# Mutating a nanobody against a RidA family protein

The target is a RidA family protein from Alphaproteobacteria: MRKNYLLGAIAGLAIATGAEAQWTRVGSGAVADAVEAKGVVDTLYISGITPAALDPAAPTVRGDTKTQTLNILKQLGDILKGQGYGYGDVVMLHVYLAADPAKGGKMDFAGMKEGYAQVFGTSNQPGKPARATVQVASLVDEGQLVEIAAVAVRTHKPR

Starting nanobody, numbered sequentially along the chain: QVQLVESGGGLVQAGGSLRLSCTASGYILFIFGMAWYRQAPGKERELVAAINLVDNTKYADSVKGRFTISRDNTKNTVSLQMDSLKPEDTAVYYCNAEALVRGGYVSTDFWGQGTQVTVSS

In silico complex, binder last:
């Protein structure tokens, strides 16, 4: 404990784990063209995550698309950790963007990308999922600009 | 109103260590990340280390392996452990937070007043 993240890296296993690619990732861009998981894997299907209200006194206020994306990705990380997965295990993201009134009624794709890039494809977490991103007519609750569903896989360990 | 309060600066001999701490307070709705910058006399302010809400970090090349940034998200606190200090590390160190505050829609950068670190030969 300590050396890797006390010095700024992934916490947890102190075994000599290099950041190994757990899957075959195709492409060099900000998202993978494809991600292939070979062998016997556990698969985690994660329901669409919506941003949490930031202010109980104003429950529809959730910040802009970047803020909402990062809020969701933090929640994603907590779900993953609770099931024994990490961000590097995510193989697919489905991103649903609502029209942003502050962007002339268009989705804020740039804001979403800015949030995504803080979590995926970084030096501390180089793994990049496949990703589909679309604008939808609306999300369930007022003030929501982003919803993200995910699929994660890991190598199956016998019971 | 957001306030960043730094502590831990001071005078230390080369090869020594210091730990800086910074706590963000006020009506903060969401913190995207926190960072340490430094400015030596006659030089521009430069990023030293940054950490975001999912613990991804970035370091200036000149401090990699010697400095470690960490955060305690329950207290809105960021720390910078500075080991193997060199005279070239002498500077005013500034805490930065990128945060959304009540009444805001987009994030804003907030800055502390700075704490002096002096590394003597």
């Amino acid at each position: 404990m300590r050396k890797n993240y006390l010095l700024g890296a992934i916490a947890g296993l102190a075994i000599a784990t290099g950041a190994e690619a757990q899957w075959t990732r195709v492409g060099s861009g900000a998202v993978a063209d494809a991600v292939e998981a070979k062998g016997v894997v556990d698969t985690l299907y994660i329901s669409g995550i919506t941003p949490a209200a930031l202010d109980p006194a104003a429950p529809t206020v959730r910040g802009d698309t970047k803020t909402q994306t990062l809020n969701i990705l933090k929640q994603l990380g907590d779900i993953l950790k609770g099931q024994g997965y990490g961000y590097g295990d995510v193989v697919m993201l489905h991103v649903y963007l609502a029209a942003d009134p502050a962007k002339g009624g268009k989705m804020d794709f740039a804001g979403m990308k800015e949030g995504y890039a803080q979590v995926f494809g970084t030096s501390n977490q180089p793994g990049k999922p496949a990703r589909a991103t679309v604008q939808v007519a609306s999300l369930v609750d007022e003030g929501q600009l982003v919803e993200i569903a995910a699929v994660a896989v890991r190598t199956h360990k016998p019971r | 109103q957001v306030q960043l309060v730094e502590s831990g600066g001071g005078l230390v001999q080369a090869g020594g260590s210091l730990r800086l701490s910074c706590t963000a307070s006020g009506y903060i709705l969401f913190i995207f990340g926190m960072a340490w910058y430094r400015q030596a006399p006659g030089k521009e302010r430069e990023l030293v280390a940054a950490i975001n809400l999912v613990d991804n970090t970035k370091y200036a090349d000149s401090v990699k392996g010697r400095f470690t940034i960490s955060r305690d998200n329950t207290k809105n606190t960021v720390s910078l452990q500075m080991d193997s200090l060199k005279p070239e590390d002498t500077a005013v160190y500034y805490c930065n937070a990128e945060a959304l505050v009540r009444g805001g829609y987009v994030s804003t950068d907030f800055w502390g007043q700075g704490t002096q670190v002096t590394v003597s030969s």

All structures and outcomes here are computed predictions, untested by experiment.

## Ile51Phe

What happens when binder Ile51, a CDR2 residue with no stable target contact, becomes phenylalanine?

Result: The candidate greatly underperforms the starting design in silico. It cannot be placed reliably on the target, so contacts offer no explanation.

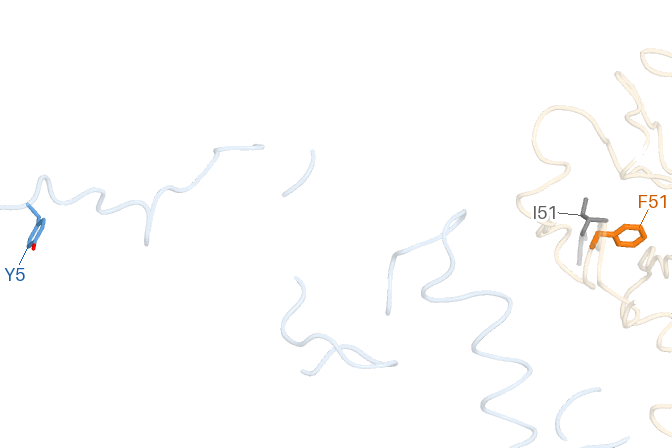
Ile51Phe near target Tyr5, with the old side chain gray, the new one orange and the target blue. Only one of the repeated predictions is pictured each time, with dashes for its possible hydrogen bonds; the text counts only contacts that most of the models share.

## Asn52Met + Asp55Glu

In CDR2, Asn52 hydrogen-bonds to the backbone of target Gln118, while binder Asp55 has no lasting contact. How do methionine and glutamate fare?

Result: The pair is predicted to diminish binding sharply, leaving the binding mode uncertain. Methionine's side chain cannot donate that hydrogen bond, though either mutation could be responsible.

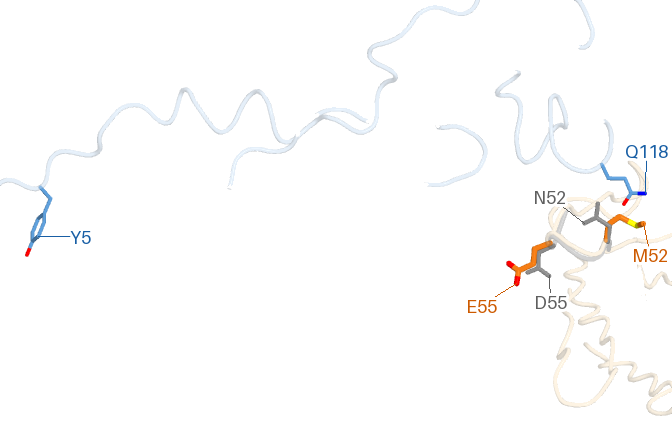
Asn52Met + Asp55Glu with target Tyr5 and Gln118.

## Tyr105Phe

CDR3's Tyr105 lies against target Gly63, Asp64 and Ala102, pairs backbones with Asp64 and hydrogen-bonds to Asp100. What does removing its hydroxyl do?

Result: The modelled interaction gets weaker. No dependable pose emerges, but losing the bond to target Asp100 is a plausible cause.

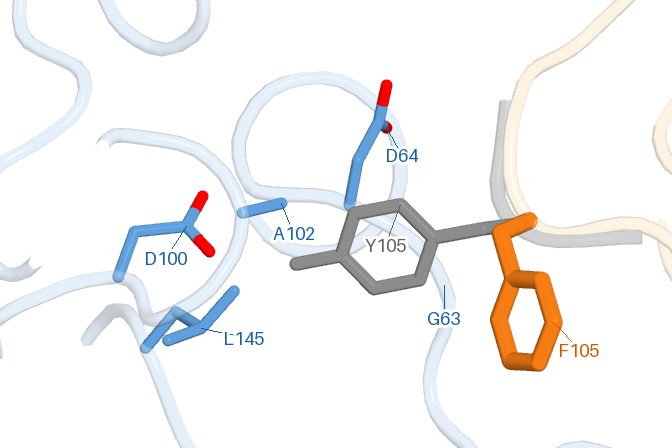
Tyr105Phe among target Gly63, Asp64, Asp100 and Ala102.

## Phe30Leu + Asp55Tyr

CDR1's Phe30 nestles among target Leu54, Thr67, Leu70 and Asn71. What if it becomes leucine while the binder's unengaged Asp55 becomes tyrosine?

Result: This is expected to be a weaker binder, and its placement is unclear. Leucine may fill the patch less fully than a ring, although neither mutation is tested alone.

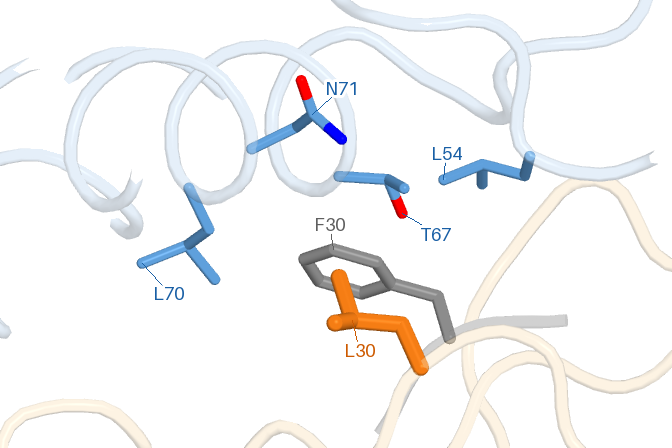
Phe30Leu with target Leu54, Thr67, Leu70 and Asn71.

## Leu53Phe + Tyr105Gly + Val106Pro

CDR2's Leu53 touches target Leu70, while binder Tyr105 and Val106 both meet target Asp64. What follows from substituting phenylalanine, glycine and proline?

Result: The combination is expected to hurt. Its contacts cannot be assigned, but removing the tyrosine ring and altering backbone flexibility could unsettle CDR3.

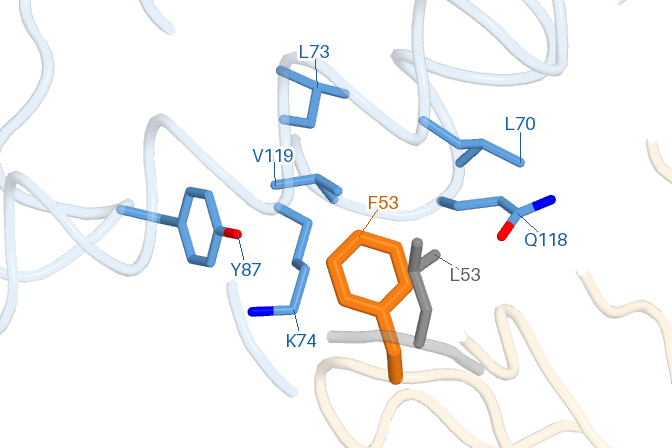
Leu53Phe near target Leu70, Lys74, Tyr87 and Val119.

## Leu29Phe + Phe30Ala + Leu100Phe

CDR1's Leu29 rests on target Leu54 and Asp55, binder Phe30 covers the adjoining patch, and CDR3's Leu100 grazes target Leu54, Gly63 and Thr67. How does redistributing the aromatic rings play out?

Result: Predicted binding falls steeply, with no trustworthy pose. Alanine probably leaves Phe30's patch uncovered, though the added rings may also interfere.

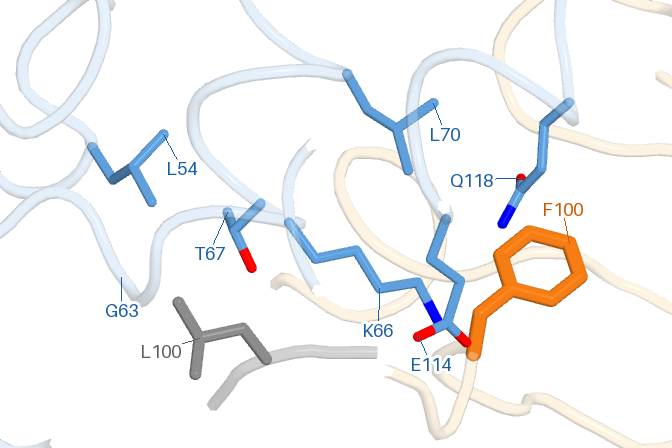
Leu100Phe laid onto the earlier design's pose, near target Leu54, Gly63, Lys66 and Thr67.

## Phe32Tyr

CDR1's Phe32 leans on Lys66, Thr67 and Leu70 of a target helix. What does adding a hydroxyl do?

Result: The candidate underperforms in silico. Tyr32 keeps those contacts and adds a hydrogen bond to target Thr67, so the contacts do not explain the decline.

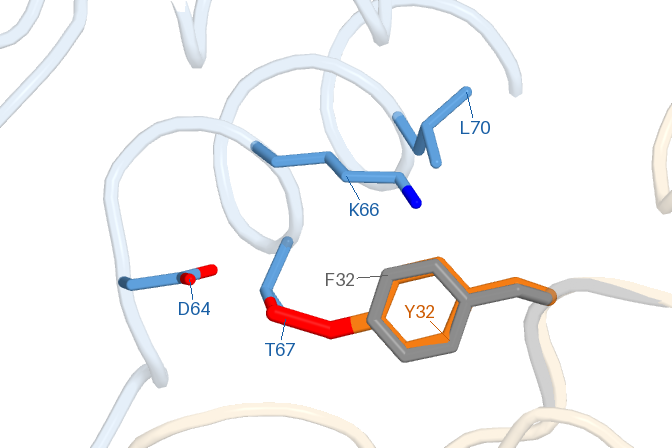
Phe32Tyr beside target Lys66, Thr67 and Leu70.

## Ile31Leu

Binder Ile31, in CDR1, makes no persistent target contact. Does switching to its isomer leucine matter?

Result: The mutation is predicted to boost binding, and this candidate becomes the current lead. Leu31 has no stable contact either, so any benefit is presumably indirect, perhaps through loop shape.

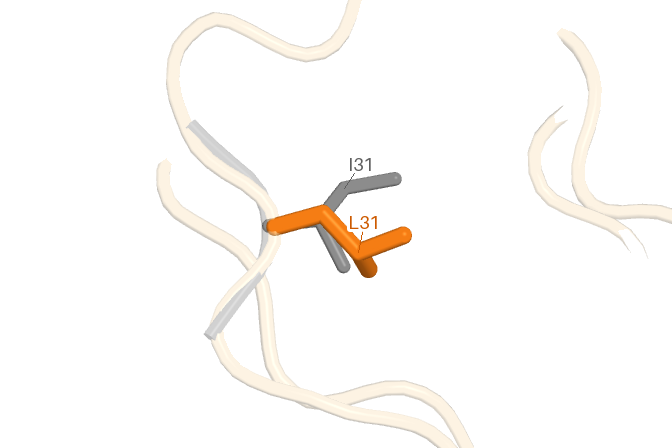
Ile31Leu, with no target residue close enough to draw.

## Phe32Thr + Gly33Arg + Ser107Leu

Binder Phe32 meets target Lys66, Thr67 and Leu70, neighboring Gly33 has no regular partner, and CDR3's Ser107 skims target Lys66. What comes of changing all three?

Result: The candidate outperforms the current lead in silico, and all three mutations carry forward. Thr32 retains only target Leu70, Leu107 takes up Thr67, and Arg33 makes no lasting contact. Sharing the helix between two loops may fit better, but individual credit cannot be assigned.

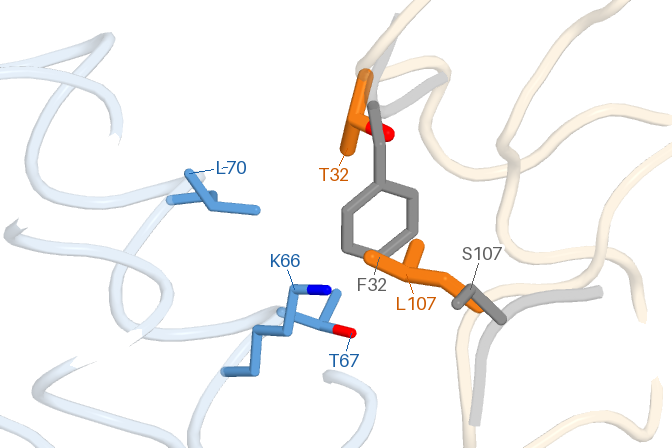
Phe32Thr + Ser107Leu with target Lys66, Thr67 and Leu70.

## Val54Glu + Asn56Ser + Thr57Ser

In CDR2, Val54 sits against target Lys74, Tyr87 and Val119. Binder Asn56 hydrogen-bonds to target Gln118 and Thr122, and Thr57 to target Asn124. How do a glutamate and two serines compare?

Result: The modelled interaction gets much weaker. Both serines form hydrogen bonds and binder Glu98 gains one to target Gln118, but position 56 loses its own bond there. Glu54 also lands near target Asp78, suggesting charge repulsion.

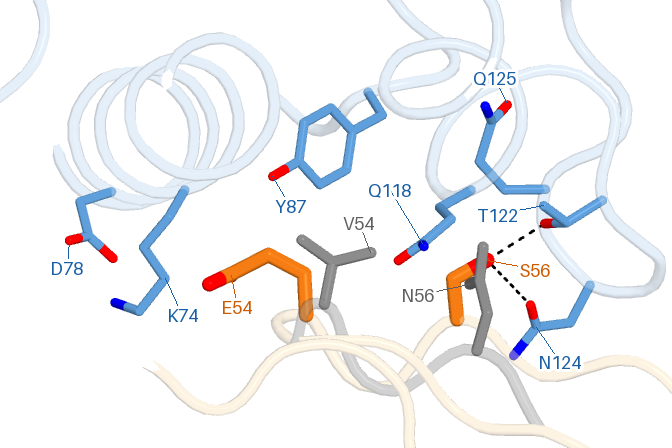
Val54Glu + Asn56Ser near target Asp78, Tyr87, Gln118, Thr122 and Asn124.

## Thr32Ile + Leu100Phe + Leu107Gly

Binder Thr32 contacts target Leu70, binder Leu107 contacts target Thr67, and binder Leu100 only brushes the surface. What if bulk shifts from 107 to 32 and 100?

Result: A far weaker binder is expected. Phe100 settles against target Leu54, Gly63 and Thr67, but Ile32 makes only glancing contact and Gly107 disengages. The lost helix packing may outweigh the ring's gains.

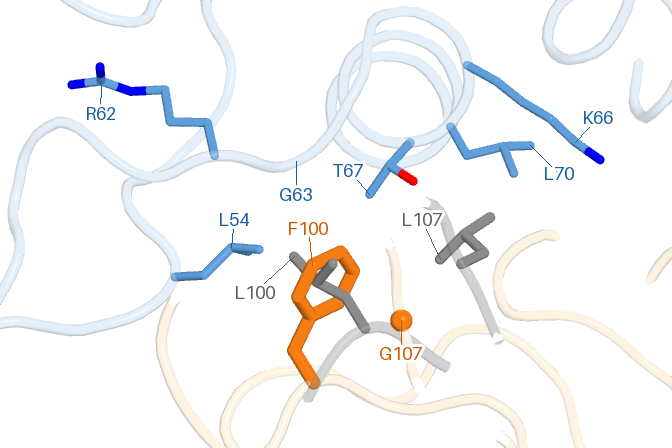
Leu100Phe + Leu107Gly with target Leu54, Gly63, Lys66 and Thr67.

## Leu53Ile

Binder Leu53 now spans target Leu70 and Lys74. What does isoleucine's different branching do?

Result: Predicted binding is essentially unchanged, and the current lead keeps leucine. Ile53 holds only Lys74, which suggests that this position's Leu70 contact is dispensable.

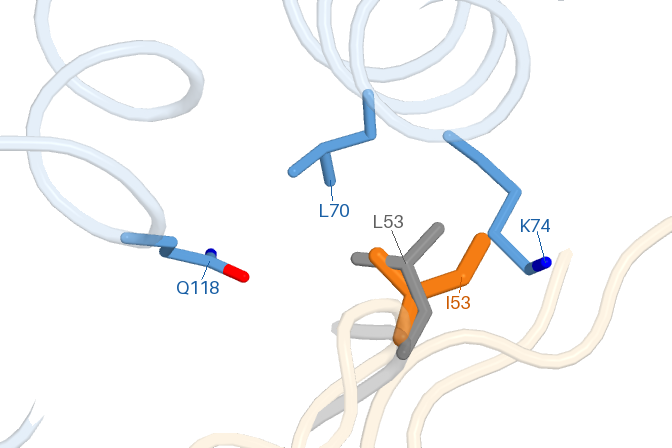
Leu53Ile beside target Leu70, Lys74 and Gln118.

## Val101Ala + Val106Ser

In CDR3, Val101 has no consistent target contact and Val106 rests against target Asp64. How do alanine and serine perform?

Result: The pair is expected to help and joins the current lead. Ser106 hydrogen-bonds to Asp64, and binder Tyr105 gains packing against target Asp100. A hydroxyl likely suits a carboxylate better than valine's methyl groups do, though Ala101 may contribute.

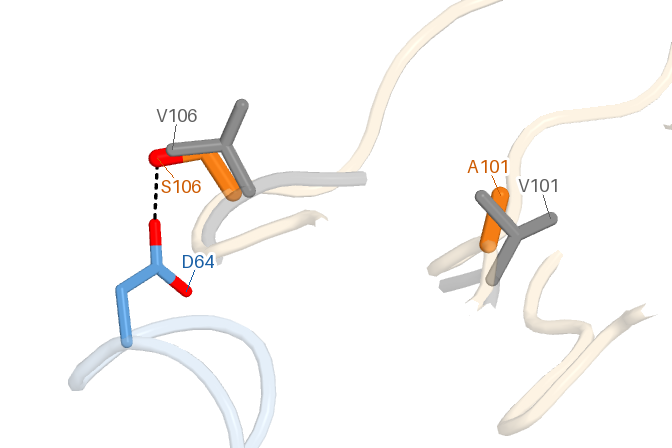
Val101Ala + Val106Ser with target Asp64.

## Leu29Phe + Asp55Leu

Binder Leu29 touches target Leu54 and Asp55, while the binder's own Asp55 just reaches target Asn124. What happens with phenylalanine and leucine in their places?

Result: These mutations are predicted to diminish binding greatly. Both positions keep their partners, but binder Arg102 loses its salt bridge to target Asp55, perhaps disturbed by the larger ring.

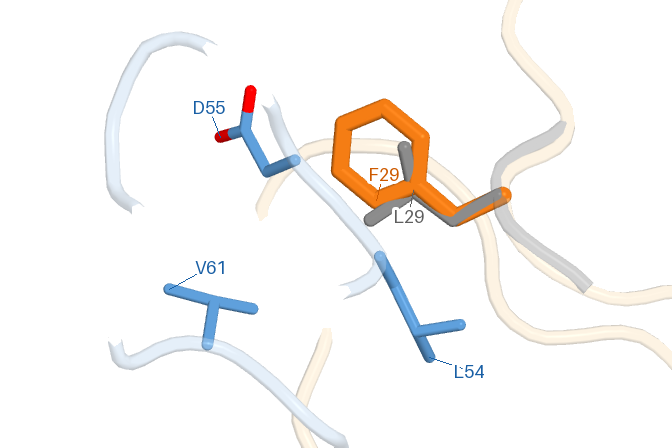
Leu29Phe near target Leu54, Asp55 and Val61.

## Leu100Lys

Binder Leu100 lightly contacts target Leu54, Gly63 and Thr67. What does a positive charge do here?

Result: In silico, the candidate underperforms by a wide margin. Lys100 grazes only Leu54 and Gly63 and forms no salt bridge, so its charge may be partly shielded from water without compensation.

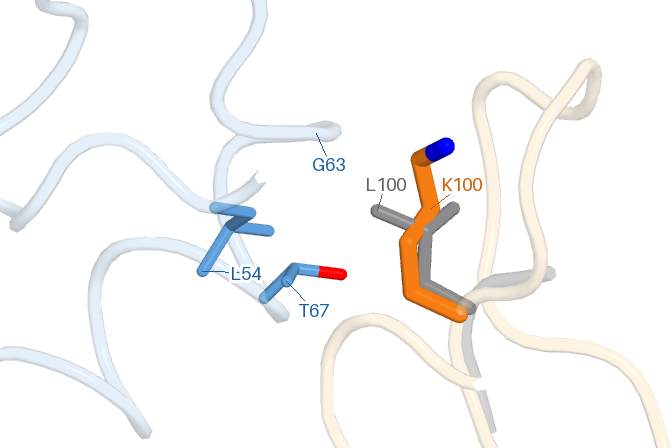
Leu100Lys with target Leu54, Gly63 and Thr67.

## Leu29Val

What if binder Leu29, lying against target Leu54 and Asp55, is shortened to valine?

Result: The mutation is expected to hurt. Val29 retains target Leu54 but loses Asp55, probably for lack of reach.

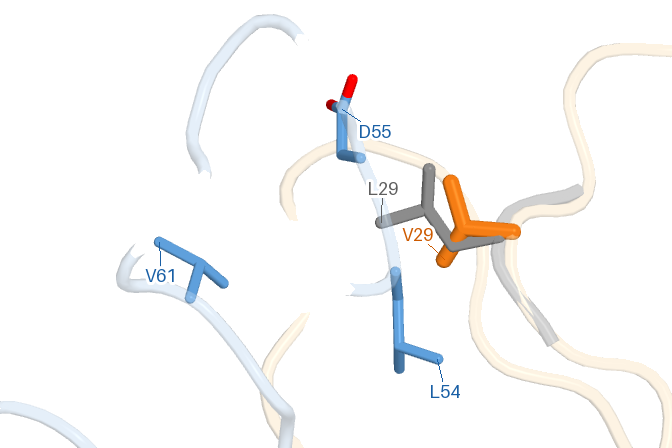
Leu29Val beside target Leu54, Asp55 and Val61.

## Thr32Ile + Leu53Asn + Tyr105Trp

Binder Thr32 and Leu53 share target Leu70, with Leu53 also reaching Lys74. Binder Tyr105 engages target Gly63, Asp64 and Asp100. How do isoleucine, asparagine and tryptophan fare?

Result: This is expected to be a much weaker binder, with no reliable placement. Asparagine is less suited to nonpolar packing and tryptophan lacks tyrosine's hydroxyl, but any of the three mutations could be responsible.

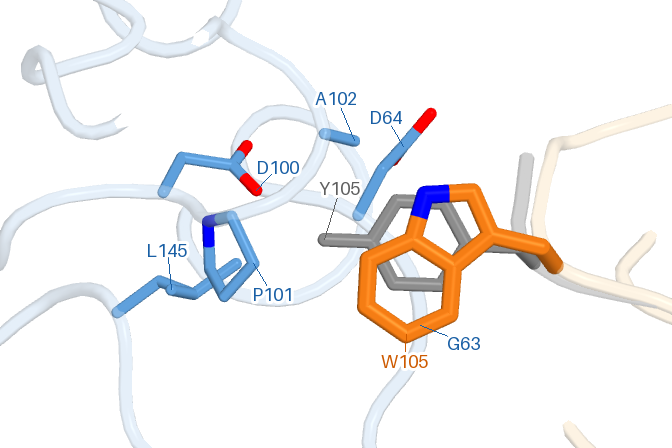
Tyr105Trp among target Gly63, Asp64, Asp100 and Ala102.

## Which design comes out ahead?

The best candidate carries Ile31Leu + Phe32Thr + Gly33Arg + Val101Ala + Val106Ser + Ser107Leu. It far outperforms the starting nanobody in silico, and its interface is predicted with confidence.

Final sequence: QVQLVESGGGLVQAGGSLRLSCTASGYILFLTRMAWYRQAPGKERELVAAINLVDNTKYADSVKGRFTISRDNTKNTVSLQMDSLKPEDTAVYYCNAEALARGGYSLTDFWGQGTQVTVSS

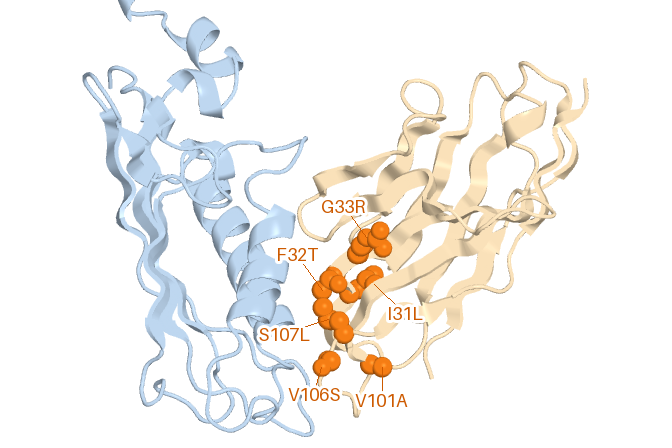
The final complex, with the target pale blue, the binder pale orange and side chains that differ from the start as orange spheres.

## What does this target want from a binder?

The predictions favor closely fitted, mostly nonpolar side chains along the target's Lys66 to Lys74 helix and around its Leu54. The binder supplies Leu29, aromatic Phe30, small Thr32, leucine or isoleucine at 53, Val54 and Leu107. Leu31 is favored despite having no stable target contact.

Polar partners surround this core in the model. Binder Asn52, Asn56 and Thr57 form hydrogen bonds across target Gln118, Thr122 and Asn124, while binder Glu98 and Arg102 form salt bridges with target Lys66 and Asp55. Hydroxyl-bearing Tyr105 and Ser106 appear to suit the target's acidic Asp100 and Asp64.

The predictions disfavor removing the hydroxyl at binder position 105, shortening Leu29, or placing tyrosine at 32, phenylalanine at 51 or lysine at 100. Less certainly, because these mutations come in groups, they also argue against shrinking Phe30 or Leu107, enlarging Leu29, replacing Asn52 with methionine, and putting an acid at 54 near target Asp78.